Student: The target is a 2'-5' RNA ligase from Acidovorax, or possibly one domain of it, and the binder is a 67-residue minibinder.

Target: MPHQLSLPGVEPAEPRPSRPPSRRAPEQRARPHHLFFAVLAEPAAAWCADRLRRDLIARHQLAGSEVRTERLHLTLVSLDWHAEFSEAMALWAARAASGVDMPAFNIRLDRFLSFHRRRGNRPQVLCGDGEGVAGFLALYQALHDALQASWPGPHPVRAAPVITPHMTLYYSPRDVAEHPVQPLCWTVREFQLLYNRLGSGGPYRVLGRWRLDHHRFH

Starting binder: MKIKDLSKEQVKEIAKRYKRMRDESGLPESQLKAILEASVDGSKAIKDPPTKEEFDAFFAIIVELAK

Here is the predicted structure of the unmutated complex.
């Protein structure tokens, strides 16, 4: 049986689609397979984020590790790390995602800060205000509801946990107070189901893509 | 082991699993292919990841057996 709903929103505001070793590094290596929904940064946005990241690393003296440019994203829903890749979970996730129907939306990330972490390097992230991430939160809600409605067994109905939409640029022990940056903006027209095996390089493996429709009438 | 080292029985079992996934999910073949490729990539038994060409040849066999 799949694990009960282990959605990223059950943990406070620290989605971890790809990360350095945590306080449970040996347990994480026992669970090296990550399945998650995300919005990948489109190529132009990824390029802009990389340039901004260069300046931020220099400005804040960020010692640590980068998120690969081809991996820059905002996590929608993590389906957790597992000891083995589950075809059944991937199929359930893909079928649920096929039921999501909402318009494309603009995203704006215009603030930089360090997230808190119990130990180890902290995510250094771009975030936006409520207006800048409203569409992303709507997609998150729709996806959460679709996943819950499609769960293949009995489960309690749960409200979508509160999340902070963000793009992780870097991991560093630095604790940077929130400040504005040059806005990173684009139109989100699709979301993806991604697979990451811990220790793999290169782009995340894309298991599915779903278009957002902006043909809704205005 | 490598994907080419799978026994005929192992390949037949993978094809049965693929057929079940296809029939139960209704997902497009391209998406089922990506899921199967992820399963191979994550397999403990197959330590050397196949090249794209190797996986494509394997997948063609799986599709044929799943007819």
């Amino acid at each position: 049986m799949p694990h009960q709903l282990s959605l990223p929103g059950v943990e406070p505001a620290e989605p971890r689609p790809s990360r350095p070793p945590s306080r449970r590094a040996p347990e994480q290596r026992a669970r090296p397979h990550h399945l998650f929904f995300a919005v990948l940064a489109e190529p132009a946005a990824a390029w802009c984020a990389d340039r901004l990241r260069r300046d931020l690393i220099a400005r804040h003296q960020l010692a640590g590790s980068e998120v690969r440019t081809e991996r820059l994203h905002l996590t929608l829903v993590s389906l957790d790390w597992h000891a083995e890749f589950s075809e059944a979970m991937a199929l359930w996730a893909a079928r649920a995602a096929s039921g999501v129907d909402m318009p494309a939306f603009n995203i704006r990330l215009d603030r930089f800060l360090s997230f808190h972490r119990r130990r180890g390097n902290r995510p250094q992230v771009l975030c936006g205000d409520g207006e800048g991430v409203a569409g992303f939160l709507a997609l998150y809600q729709a996806l959460h509801d679709a996943l819950q409605a499609s769960w293949p067994g009995p489960h309690p109905v749960r409200a979508a946990p509160v999340i902070t939409p963000h793009m992780t640029l870097y991991y560093s022990p630095r604790d940077v107070a929130e400040h504005p940056v040059q806005p990173l903006c684009w139109t989100v027209r699709e979301f993806q189901l991604l697979y990451n095996r811990l220790g793999s390089g290169g782009p995340y493996r894309v298991l599915g893509r779903w278009r957002l429709d902006h043909h809704r009438f205005h | 082991m490598k994907i080419k080292d799978l026994s005929k029985e192992q390949v037949k079992e993978i094809a049965k699993r693929y057929k079940r996934m296809r029939d139960e999910s209704g997902l497009p073949e391209s998406q089922l292919k990506a899921i199967l490729e992820a399963s191979v990539d994550g397999s403990k038994a197959i330590k050397d990841p196949p090249t794209k060409e190797e996986f494509d040849a394997f997948f063609a066999i799986i599709v044929e057996l799943a007819k």

Where do they meet?

Tutor: The site spans a target helix bearing E87, A90, L91, A94 and R95, strand residues including Y195, R197, R205 and L207, and loop residues such as F85. All structures and outcomes here are computed, with no experimental confirmation.

Student: Taking the starting binder as the baseline, does R17Q with L36A leave binding unchanged?

Tutor: No, predicted binding goes down. R17, in the binder's first helix, forms a salt bridge with target E87, whereas neutral glutamine finds no steady partner. Position 36, in the second helix, only grazes E87 either way, so the lost charge pair is the likelier cause.

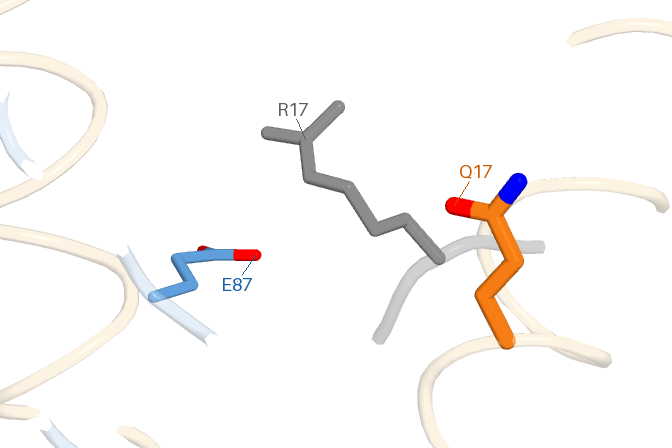
R17Q beside target E87, with the old side chain gray, the new one orange and target residues blue. Throughout, dashed lines are the polar contacts of just the one model drawn; the description keeps to bonds found in a majority of the models.

Student: Is binding preserved with I35M and D41I?

Tutor: No, it is predicted to fall sharply. Both mutations lie in the second helix. I35 rests against target F85, E87, A90 and L91, and methionine keeps only A90 and L91. I41 retains a backbone hydrogen bond to target R197 but cannot form aspartate's salt bridge. Either loss could matter.

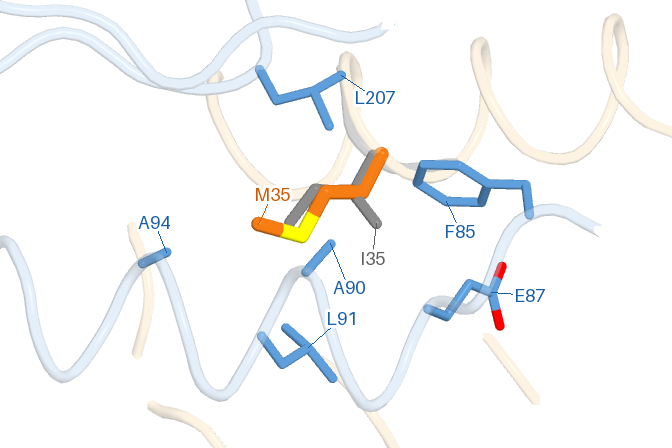
I35M with target F85, E87, A90, L91 and neighbors.

Student: What would you expect from A38W with K44F?

Tutor: Expect roughly unchanged binding. In the second helix, A38 touches target F85 and Y195, and tryptophan extends that to S86, A90, R205 and L207. However, binder I35 loses F85 and E87, so gains may cancel losses. Loop position 44 has no steady contact before or after.

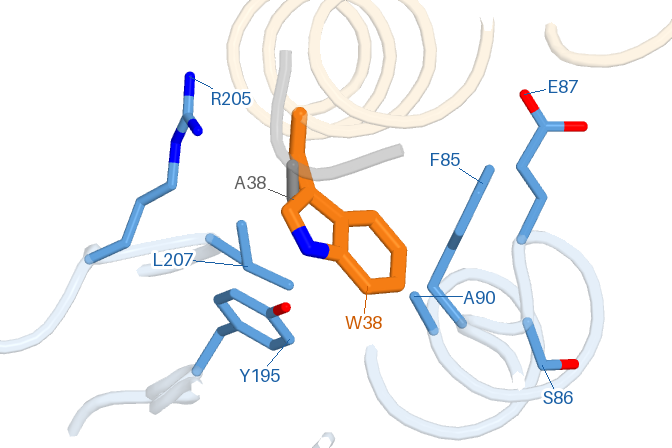
A38W with target F85, Y195, R205, L207 and neighbors.

Student: Does R17Q with I35V bind more or less tightly than the baseline?

Tutor: Much less tightly, by prediction. The bridge to target E87 goes again. Valine keeps isoleucine's partners, but binder S25 loses target R95, and binder L27 loses A94. The drop exceeds that with R17Q and L36A, hinting that the smaller side chain fills this spot less well.

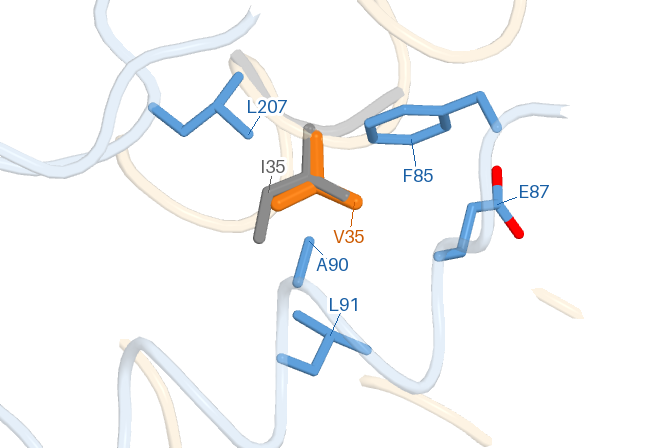
I35V with target F85, E87, A90, L91 and L207.

Student: Is D41E with G42A worse than the baseline?

Tutor: No, it is predicted to be better, and becomes the baseline. The longer E41 keeps the backbone hydrogen bond to target R197 while moving its salt bridge from R197 to R205. G42 only brushes target H33 and Y195, whereas alanine settles against F85 and generally suits a helix better. Either mutation could be responsible.

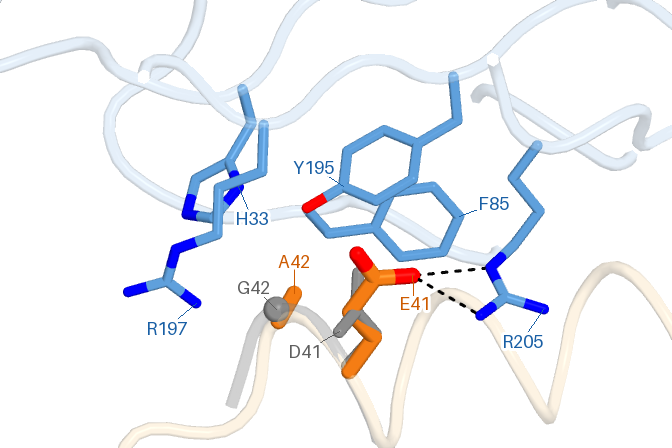
D41E and G42A with target H33, F85, Y195, R197 and R205.

Student: Does R17L with E41G leave binding unchanged?

Tutor: No, modelled binding goes down. Leucine still touches target E87 but cannot pair with its charge. Glycine gives up both the R205 salt bridge and the R197 hydrogen bond. A backbone hydrogen bond gained between binder E24 and target R95 apparently cannot compensate.

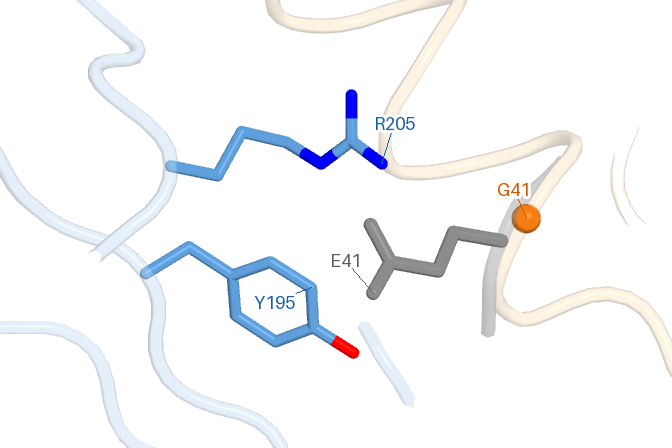
E41G with target Y195 and R205.

Student: Is binding preserved with A34G and I35F?

Tutor: No, the prediction is that it weakens. A34, in the second helix, leans on target L207, which glycine scarcely reaches. F35 trades F85 and E87 for L91 and L207, and binder L27 loses A94 and R95. The ring may be too bulky to sit as isoleucine does.

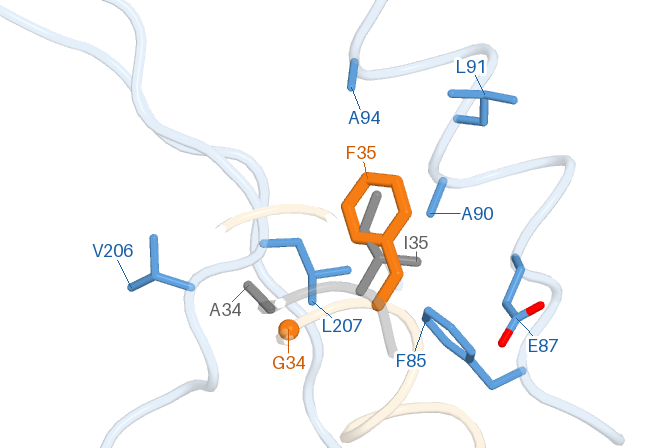
I35F and A34G with target F85, A90, L91, L207 and neighbors.

Student: What would you expect from P28S with A34K?

Tutor: Expect far weaker binding. The variant has no reliable placement on the target, so its contacts cannot be read. Loop residue P28 has no steady contact to lose, though it may stiffen the binder. A long, charged lysine plausibly fits poorly where alanine meets target L207.

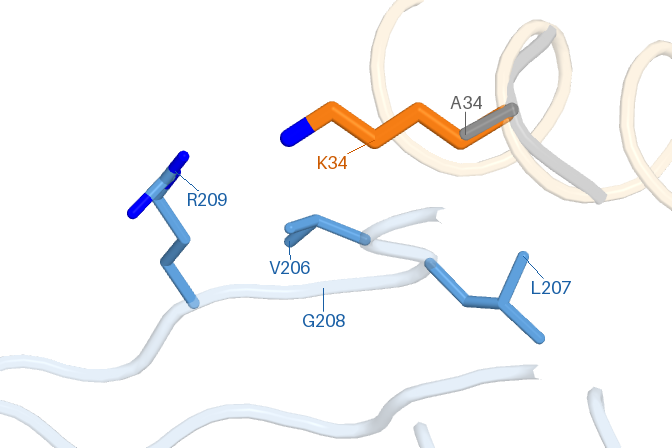
A34K, with the variant overlaid on the earlier design's pose, near target V206, L207, G208 and R209.

Student: Does I35F with S39F bind more or less tightly?

Tutor: Less tightly, in the prediction. S39, in the second helix, touches target F85 and hydrogen-bonds to E87. The binder now shifts, and neither phenylalanine holds a steady contact. Together the rings probably overcrowd this patch.

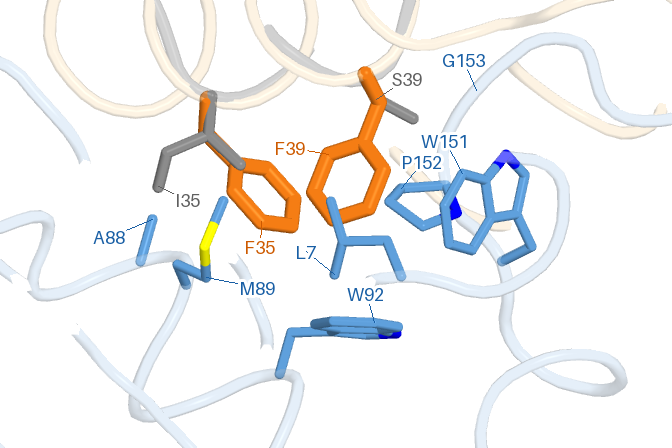
I35F and S39F, with the old binder overlaid on the new pose, near target A88, M89, W92, W151 and neighbors.

Student: Is K44L with A45P worse than the baseline?

Tutor: No, it is predicted to be far better, and is carried forward. In the loop after the second helix, position 44 exchanges the salt bridge it has in this baseline, to target E84, for a backbone hydrogen bond to R197. P45 grazes R197, where alanine has no steady contact. Binder I46 gains R197 and G199, and binder Q31 hydrogen-bonds to target L207's backbone. Proline may hold the loop in a useful shape, though neither mutation is tested alone.

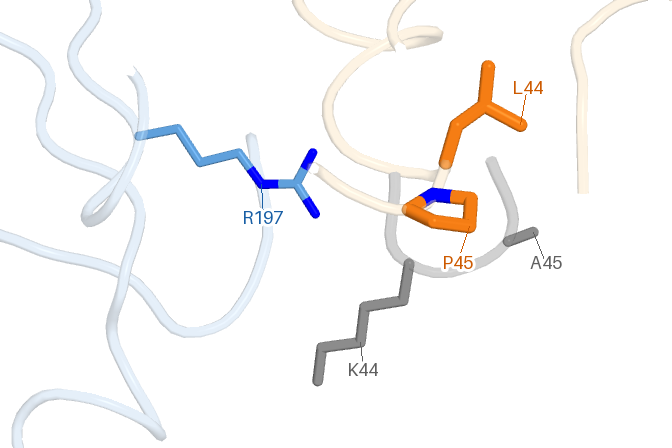
K44L and A45P, with the old binder overlaid on the new pose, beside target R197.

Student: Does A42V with L44Q leave binding unchanged?

Tutor: No, predicted binding drops steeply. Valine adds target H33 to its F85 contact, but binder positions 41, 44 and 46 all lose interactions with R197. Branched valine might wedge this segment away, or glutamine might support the loop less well.

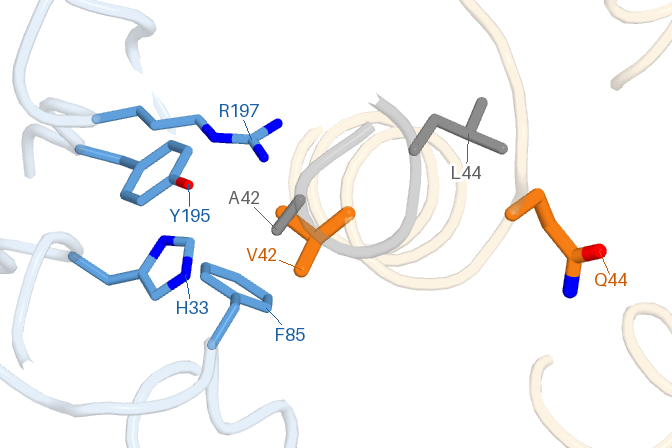
A42V and L44Q with target H33, F85, Y195 and R197.

Student: Is binding preserved with R17F and P45D?

Tutor: No, computed binding is greatly reduced. Phenylalanine touches target E87 without a salt bridge, and binder M21 loses E87. D45 makes no steady contact, even with positive R197 nearby. Losing both the charge pair and proline's rigidity could explain the fall.

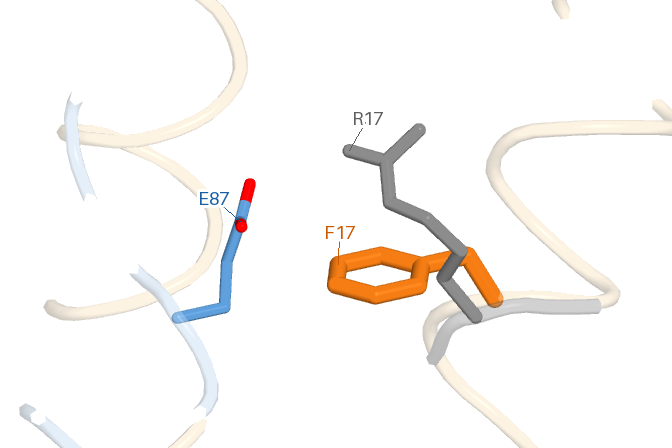
R17F beside target E87.

Student: What would you expect from I35Q with E41D?

Tutor: Expect much weaker binding, with no trustworthy docking arrangement. Aspartate at 41 is tolerated in the starting design, so suspicion falls more on polar glutamine against target F85 and A90, although the shorter acid may also miss R205.

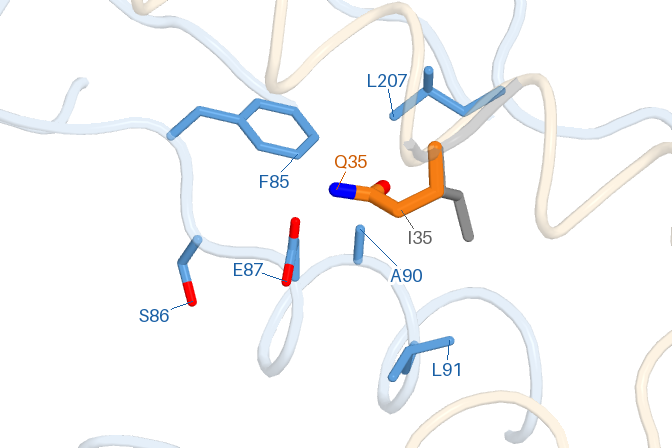
I35Q, with the variant overlaid on the earlier design's pose, near target F85, E87, A90, L91 and neighbors.

Student: Does E37K with I46V bind more or less tightly?

Tutor: About equally, by prediction, so the baseline stays. E37, in the second helix, bridges to target R205, while lysine has no steady contact. Binder E41 also pairs with R205, perhaps making E37 dispensable. V46 keeps isoleucine's contacts with target R197, G199 and S200.

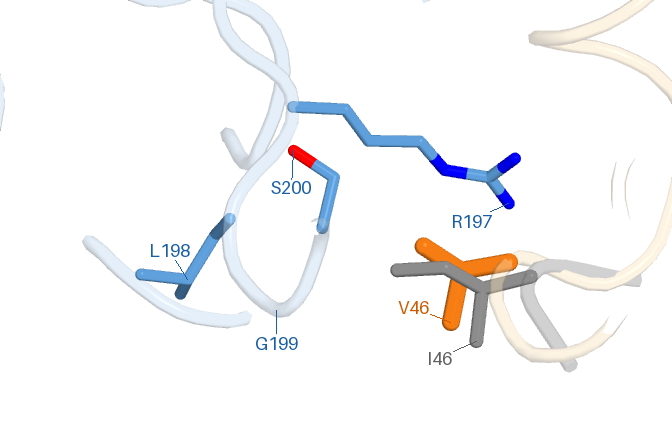
I46V with target R197, L198, G199 and S200.

Student: Is Q31M with E37L worse than the baseline?

Tutor: No, predicted binding is comparable, and neither mutation is kept. Position 37 again lets go of target R205. In the second helix, M31 replaces the hydrogen bond to target L207 with packing against G208 and W210, possibly an even trade.

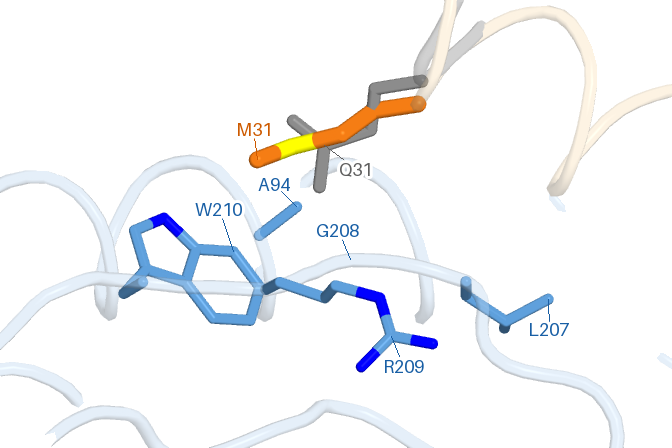
Q31M with target L207, G208, W210 and neighbors.

Student: Which design is best overall?

Tutor: The one carrying D41E, G42A, K44L and A45P. It has a confidently modelled interface and is predicted to bind far better than the start.

Final binder: MKIKDLSKEQVKEIAKRYKRMRDESGLPESQLKAILEASVEASLPIKDPPTKEEFDAFFAIIVELAK

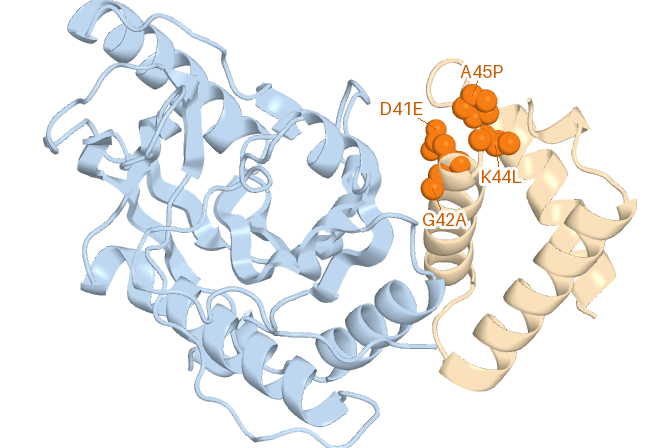
The final complex, with the target pale blue, the binder pale orange and side chains differing from the start as orange spheres.

Student: What does this target want from a binder?

Tutor: With the caveat that mutations come in pairs, the predictions favor arginine at binder position 17 for target E87, and glutamate at 41 for R205 and R197. Around target F85 and A90, they favor isoleucine at 35, with small S39 and A42 alongside, and alanine at 34 against L207. In the binder's loop, they favor L44 and P45, with isoleucine or valine at 46, along target R197 to S200.

Binder positions 31, 37 and 38 look more permissive. The predictions argue against removing the charge at 17 or 41, changing the size or polarity of 35, putting glycine or lysine at 34, crowding 35 and 39 with rings, and loosening the loop's hold on R197.